The binder covers a patch made of one helix, the loops on either side of it, the end of another helix and a little of a strand. Much of this surface is nonpolar, with charged side chains at its margins. It belongs to a haloacid dehalogenase domain protein hydrolase from Chloroflexota.

Target sequence: MRHKLILWDIDGTLLYSGGVAGEAMRAAMTRVYGRSSDNERRAYAGKTDQQIILETFPDRPAAELLSQLDVFTATYLDILSEWAEAFRTRGRVLEGVVDVLRRLRAEGVVQSLLTGNLAPVARLKLDLMGIAEFFDFDSGAYGSDSPRRIDLAPIAAARAAQRHGRVFAHADIVVIGDTPNDIACARAAGARAVAVATGPFSIEELRTHAPDAVLPSLADTGTALAAILAE

Starting minibinder: SERERRRELFERHFKVLLEAAKELPGFTEEQIAILISTFEMFMRAMDEDGDDSEASFAMKMDVLIEIVVSDEESKERLREKLAELAEE

Predicted structure:
């Protein structure tokens, strides 16, 4: 069990933001780039924050848009921080999540993140929901690291390996998420994919992407742990 | 093809980096294993996605270089050396 690296998605897997993070991101996009996206949550599910920016402005050069990423990140973080009470009130940690996180911590596994969120936004969301303590943030990968979600698993694995002084074998890396992009990310890395149907995709839709396990949620702790810790 | 050429360029840069890392005093067998494992994961990701832009190449090389050296001066020196040796 200590040989496993668990990489969690955030939105739709660990928590819901109640729309507050999406509103903050759109406000930051307007301030930094002059307008925001009007696309629905499903259209952006599983995409990195960098990818969302690039897709919102398809007629502007990627280098131009990304040259302002630090300013965007600071702006988004500031707005979300101002709206922290709304986030706490309208958001929630999903059923069963805390119990699974505690049980994995008791097993001594390395838990970190594989998320499209910009790194400081990921930290703030988890802090506001009171679950940040479970994660070794320095062993994760974030939307700050690449616009391509598929790059995030190798980055997290390298960071975890350096931090913990050993290689995590591909089969001992577990990606847990709620979107086809999470499944694709795991598969590209040769990692185990555990999909949860707590985001915008049904069990049936997720199953078509060939994850190693599909769960309706994390509410049944024993079932979730069996899927995550399977060999 | 262009994808095959970029893949080969990434492999050539990695081979040079791996040889340099093996010659560093104090670079352990565990660190070598981390370097190889990380490279293999990136190669798998490239085979799945097919995107290999110049920015993507630079990001992957920075991750690999960070495994080998940690200070900014050494990283920059290593980048320059890799570019020279791999561009023949």
């Amino acid at each position: 069990m200590r040989h496993k690296l668990i990489l969690w998605d955030i939105d739709g897997t660990l928590l819901y933001s109640g729309g507050v993070a999406g509103e903050a991101m759109r406000a930051a996009m307007t301030r930094v780039y002059g307008r925001s996206s009007d696309n629905e949550r499903r259209a952006y599910a599983g995409k990195t924050d960098q990818q969302i920016i690039l897709e919102t402005f398809p007629d502007r050069p990627a280098a131009e848009l990304l040259s302002q990423l630090d300013v965007f990140t600071a702006t988004y973080l500031d707005i979300l921080s101002e709206w922290a009470e709304a986030f706490r009130t309208r958001g929630r940690v999903l059923e069963g999540v805390v119990d699974v996180l505690r049980r994995l911590r008791a097993e001594g596994v390395v838990q970190s993140l594989l998320t499209g969120n910009l790194a400081p936004v990921a930290r703030l969301k988890l802090d506001l929901m009171g679950i940040a303590e479970f994660f070794d943030f320095d062993s994760g990968a974030y939307g700050s690291d690449s616009p391509r979600r598929i790059d995030l698993a190798p980055i997290a694995a390298a960071r975890a390996a350096q931090r913990h002084g050993r290689v995590f074998a591909h089969a001992d890396i577990v990606v847990i998420g709620d979107t086809p992009n999470d499944i694709a990310c795991a598969r590209a890395a040769g990692a185990r994919a555990v999909a949860v149907a707590t985001g915008p995709f049904s069990i049936e839709e997720l199953r078509t992407h060939a994850p190693d396990a599909v769960l309706p949620s994390l509410a049944d702790t024993g079932t979730a742990l069996a899927a995550i810790l399977a060999e | 093809s262009e994808r095959e050429r970029r893949r080969e360029l990434f492999e050539r840069h990695f081979k040079v980096l791996l040889e340099a890392a093996k010659e560093l005093p104090g670079f352990t067998e565990e660190q070598i294993a981390i370097l190889i494992s990380t490279f293999e994961m990136f190669m798998r990701a490239m085979d799945e996605d097919g995107d290999d832009s110049e920015a993507s190449f630079a990001m992957k090389m920075d991750v690999l270089i960070e495994i080998v050296v940690s200070d900014e001066e050494s990283k920059e020196r290593l980048r320059e050396k890799l570019a020279e040796l791999a561009e023949e």

The binder lays its second helix across the patch, with support from its third. Every structure here, and every verdict on binding, is computed rather than measured. Each trial alters the parent sequence, the best design up to that point, and swap positions always refer to the binder.

Trial 1 swaps I to Q at position 34, R to L at 44, D to P at 49 and I to S at 67, and predicted binding is indistinguishable from that of the parent sequence. Q34 hydrogen-bonds to the backbone of target F168, while L44 and S67 only graze the surface. P49 gives up a salt bridge to target R148, which takes hydrogen bonds from the binder's backbone instead. Gains and losses may cancel.

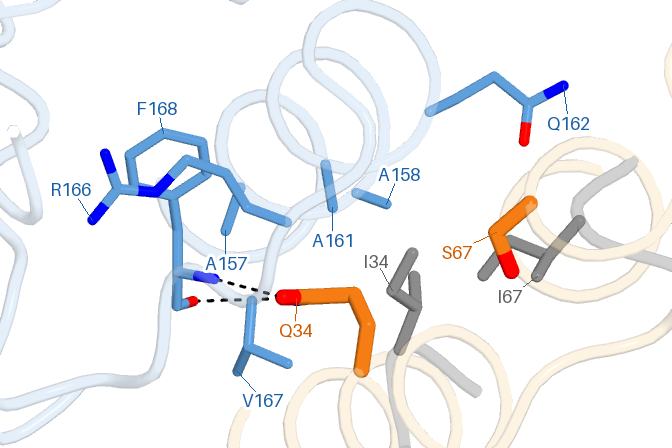
I to Q at 34 and I to S at 67 near target A161, Q162 and F168, with old side chains gray, new ones orange and target residues blue. These views use one predicted model apiece and draw its polar contacts as dashes; the discussion ignores those that don't recur across predictions.

Trial 2, I to F at position 34, destabilizes the modelled complex. The isoleucine lies against target A161, Q162 and V167, whereas the ring meets A157, V167 and H170. The binder shifts, and its T38 loses target A158, suggesting that the ring cannot fit without displacing the helix.

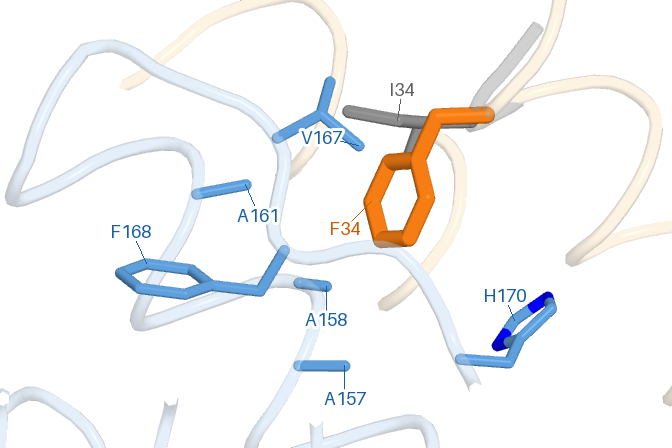
I to F at 34 near target A157, V167 and H170, with the old binder laid onto the new pose.

With E to D at position 30, S to F at 37, E to A at 48 and I to V at 67, trial 3 shows essentially no change in predicted affinity. F37 spreads over target V167, H170 and I173, but binder M41 loses the latter two, and the shorter D30 scarcely reaches the target's loop. The ring may simply be taking over its neighbor's surface.

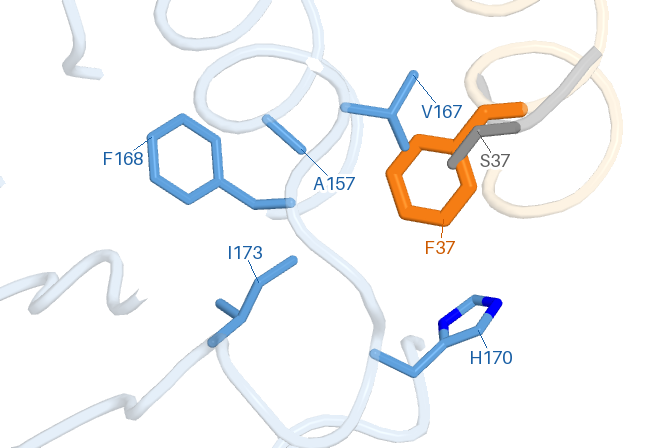
S to F at 37, beside target V167, H170 and I173.

Trial 4 is D to Q at position 51, and its computed binding is on par with that of the parent sequence. The neutral amide drops the salt bridge to target R148. That pairing seems dispensable, perhaps because binder D49 also engages the arginine.

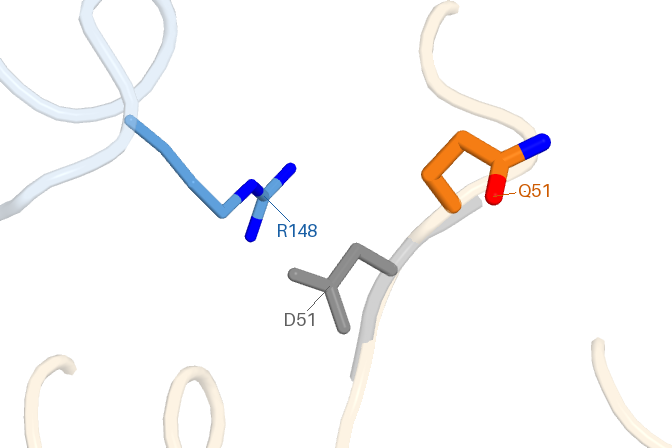
D to Q at 51, beside target R148.

Trial 5 combines S to L at position 37, R to S at 44, K to H at 60 and I to Y at 67, producing far weaker predicted binding. The original residues lie near target V167, A189, R148 and Q162, respectively. The variant cannot be placed reliably on the target, so its contacts offer no explanation and no single swap can be blamed.

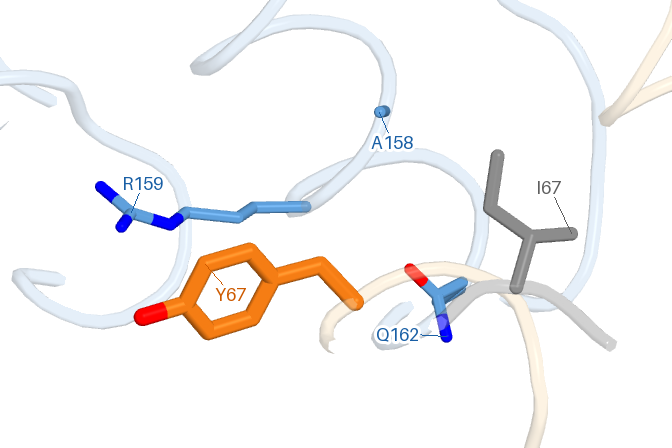
I to Y at 67 near target A158, R159 and Q162, with the variant laid onto the earlier design's pose.

Trial 6, E to H at position 30, improves predicted binding. Histidine keeps the glutamate's contacts with target G165 and R166, also rests against A161, and hydrogen-bonds to that residue's backbone. Carbonyls at the end of a helix often lack partners, and histidine can donate a hydrogen bond where a charged glutamate cannot, which plausibly explains the gain. Binder S37 also picks up a hydrogen bond to target H170. This variant becomes the parent sequence.

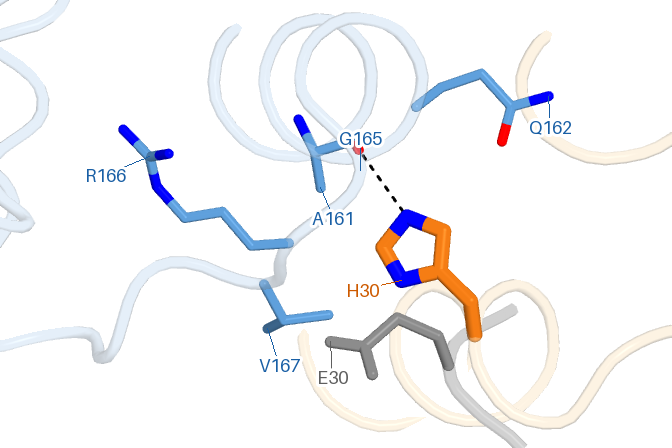
E to H at 30, beside target A161, G165 and R166.

In trial 7, H to Y at position 30 is predicted to bind less well than the new parent sequence. Tyrosine hydrogen-bonds to the target backbone at A161, G165 and R166, yet binder T38 loses target P154, and binder I67 loses I155 and R159. The longer side chain may buy its local bonds at the cost of seating elsewhere.

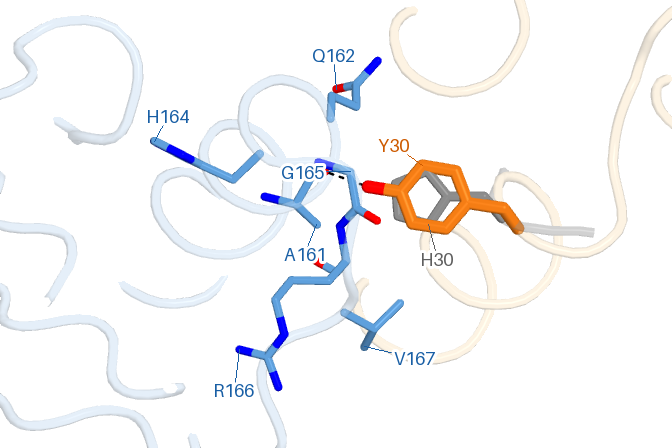
H to Y at 30, beside target A161, G165, R166 and V167.

Trial 8, E to A at position 48, leaves the modelled complex about as stable as before. Alanine still touches target A188, so the glutamate's charged tip probably contributes little.

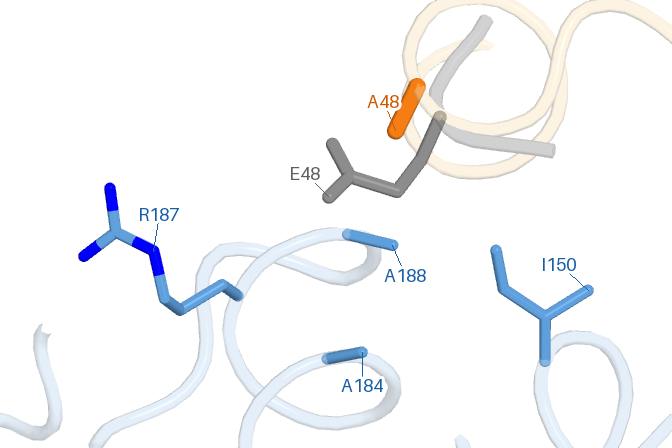
E to A at 48, near target I150, R187 and A188.

With R to W at position 44, trial 9 shows a large loss of predicted affinity. Tryptophan keeps the arginine's contacts with target A188, A189 and G190, adds H170 and hydrogen-bonds to the backbone of R187. Meanwhile, binder S37, T38 and I67 lose their hold on target H170, P154 and I155, respectively. The rigid ring may prop the binder away from the central surface.

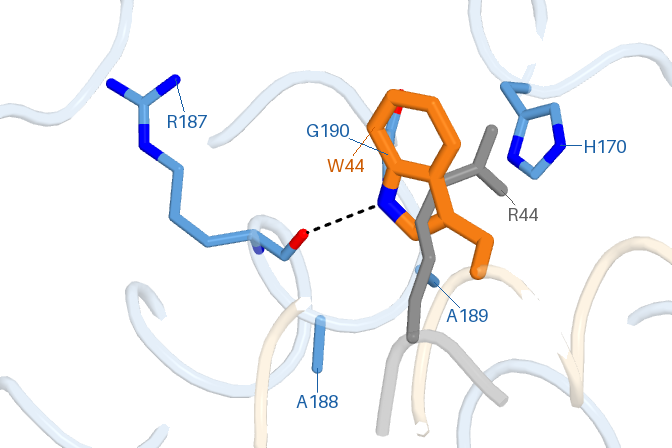
R to W at 44, beside target H170 and R187 through G190.

Trial 10 is E to L at position 40, and its computed binding is weaker. The glutamate only brushes target H170, and leucine makes no lasting contact. Binder H30 and S37 both lose their hydrogen bonds to the target, so the effect looks indirect, though the contacts do not reveal its cause.

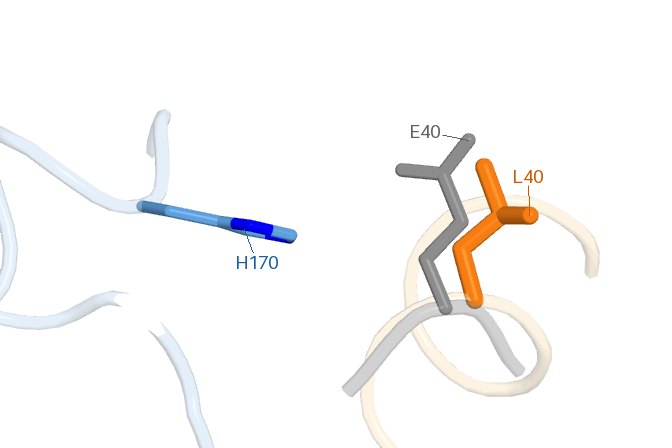
E to L at 40, near target H170.

Trial 11 brings together A to E at position 33, I to T at 34, S to F at 37 and A to V at 45, and the result is tighter predicted binding. T34 retains the isoleucine's contacts with target A158, A161 and Q162 while adding a hydrogen bond to Q162. F37 trades the serine's hydrogen bond for broad contact from target V167 through H170. V45 extends from target I150 to P154 and A188, while E33 stays peripheral. Better coverage of nonpolar surface is a plausible reason, but no swap is isolated, and F37 appeared in trial 3 without a net gain. All four pass into the parent sequence.

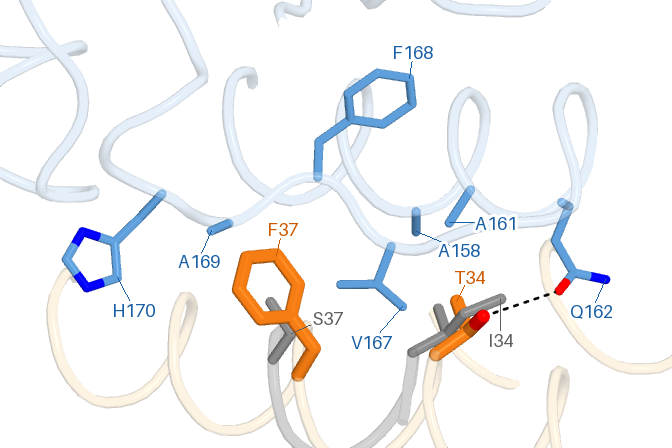
I to T at 34 and S to F at 37, beside target A158, A161, Q162 and V167 through H170.

Trial 12, with Q to L at position 31, E to D at 33, I to L at 67 and V to I at 68, impairs predicted binding. L31 and I68 make no stable contact, and D33 remains marginal. L67 exchanges target I155 and R159 for Q162, while binder T34 loses its hydrogen bond to that glutamine. Leucine may be disturbing the threonine's site, although the other swaps could contribute.

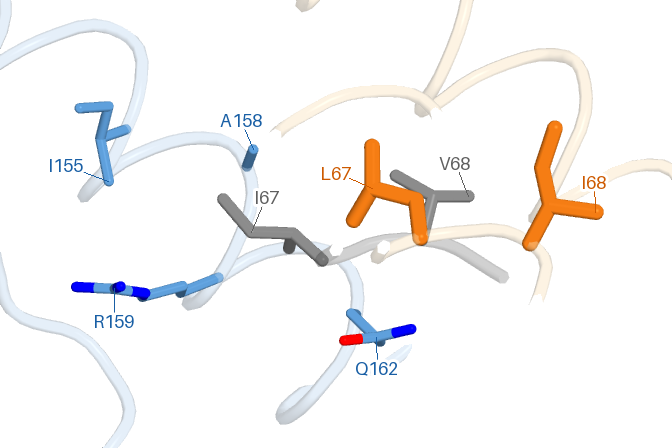
I to L at 67 and V to I at 68, near target I155, A158, R159 and Q162.

In trial 13, S to A at position 56 matches the parent sequence in predicted binding. The serine hydrogen-bonds to target R148 in the starting design but by now only skims it, so removing the hydroxyl apparently costs little.

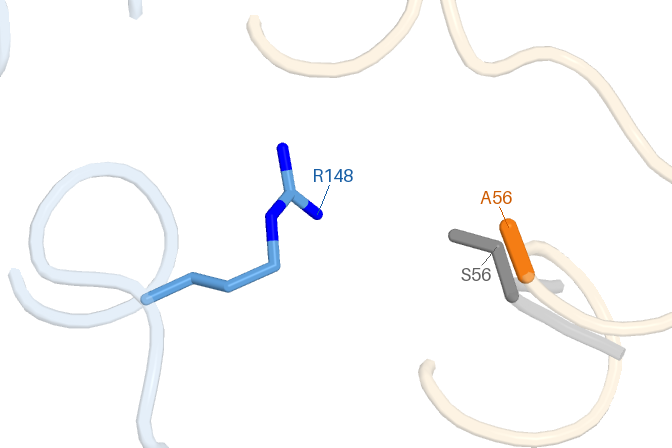
S to A at 56, near target R148.

Trial 14, K to R at position 60, leaves the complex's computed stability about the same. Either side chain forms a salt bridge with target D151 while sitting near the like charge of R148, so the electrostatic balance is presumably preserved.

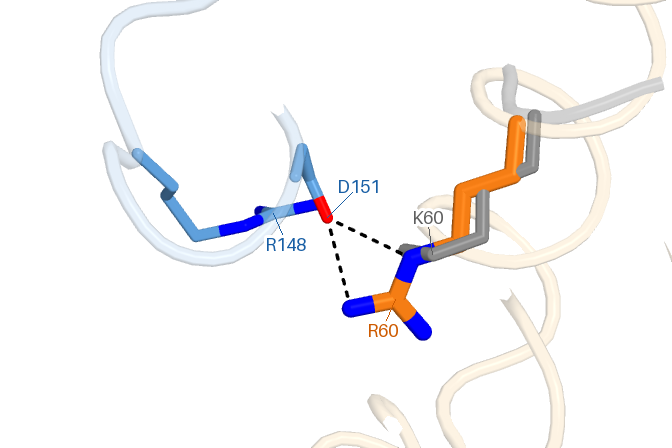
K to R at 60, beside target R148 and D151.

With A to R at position 83, trial 15 shows no real change in predicted affinity. This position is on the binder's fourth helix, where neither residue engages the target.

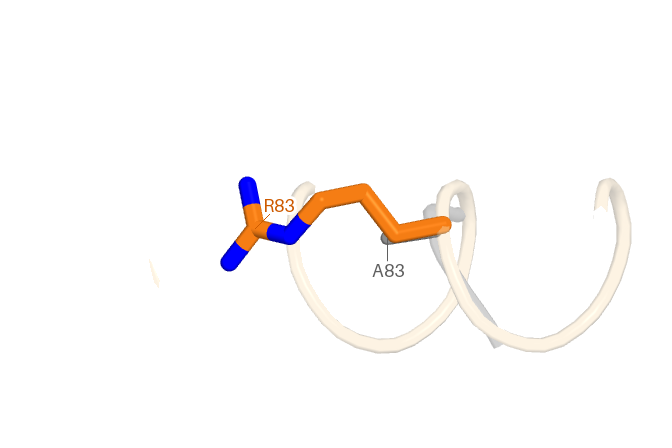
A to R at 83, with no target residue close enough to be drawn.

Trial 16 swaps E to L at position 33, R to M at 44, K to R at 60 and I to L at 67, and its predicted binding is weaker. L33 settles against target V167, M44 keeps A189, and R60 keeps the salt bridge to D151. As in trial 12, L67 moves toward target Q162, binder T34 loses that hydrogen bond along with A158, and binder F37 loses target F168. The repetition casts suspicion on L67 without isolating it.

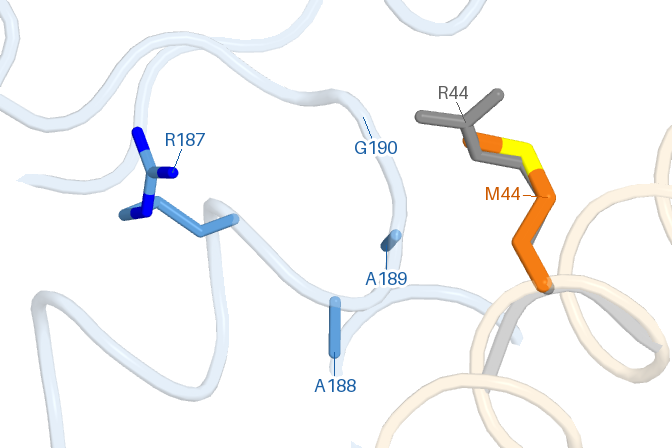
R to M at 44, near target R187 through G190.

Trial 17, T to L at position 34, produces much weaker predicted binding. Leucine still meets target A161 and Q162 but loses A158 and the hydrogen bond. Binder H30, F37 and T38 also shed contacts. Since isoleucine served here earlier, shape probably matters alongside polarity: leucine branches farther from the backbone and, like phenylalanine, may sit poorly against the target's helix.

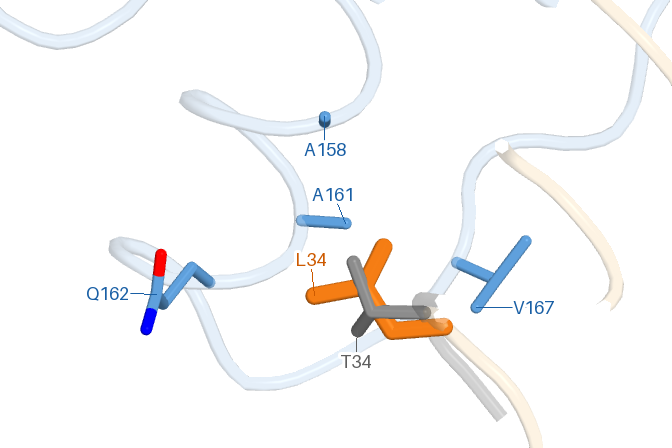
T to L at 34, beside target A158, A161, Q162 and V167.

Trial 18, with E to M at position 33, T to I at 38, R to H at 44 and K to D at 60, severely impairs predicted binding. D60 replaces the salt bridge to target D151 with a likely repulsion. I38 leaves target P154 for A157, H44 and M33 make only glancing contact, and binder T34 again loses its hydrogen bond. The charge reversal is an obvious suspect, but the causes cannot be separated.

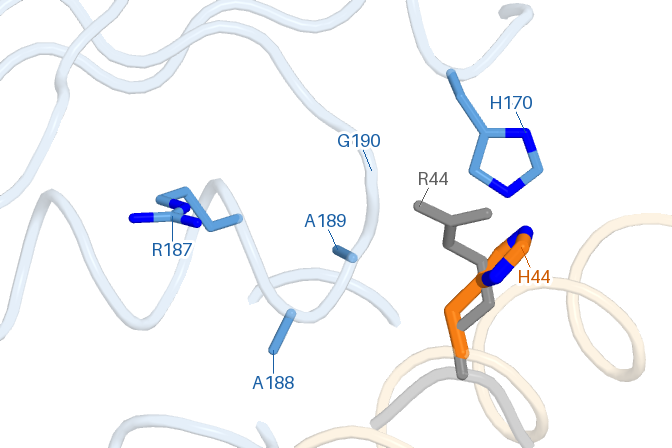
R to H at 44, near target H170, A188 and A189.

The best design overall comes from trial 11, carrying H30 from trial 6 together with E33, T34, F37 and V45. It is predicted to bind far better than the starting design, with a confidently modelled interface.

Final sequence: SERERRRELFERHFKVLLEAAKELPGFTEHQIETLIFTFEMFMRVMDEDGDDSEASFAMKMDVLIEIVVSDEESKERLREKLAELAEE

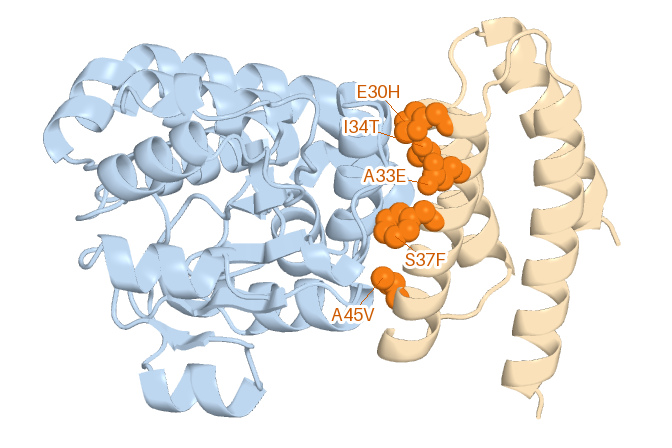
The whole final complex, with the target pale blue, the binder pale orange and side chains that differ from the start shown as orange spheres.

For this target, the predictions favor a closely seated second helix. At binder position 30 they prefer histidine, bonding to the backbone of target A161, and at 34 a compact, beta-branched residue such as threonine, which can bond to target Q162. The best design places an aromatic ring at 37 over the target's V167 to H170 loop, and T38, M41, F42 and V45 around target P154, although their individual contributions are untested. On the third helix, V63 and I67 cover target I155, and either lysine or arginine at 60 suits target D151. Binder positions 48, 51, 56 and 83 tolerate the swaps tried.

The predictions argue against tyrosine at binder position 30, leucine or phenylalanine at 34, leucine in place of E40 and tryptophan in place of R44. Leucine at 67 and an acid at 60 are also suspect, though seen only alongside other swaps. Extra contacts at one position appear to help only when the rest of the binder stays seated.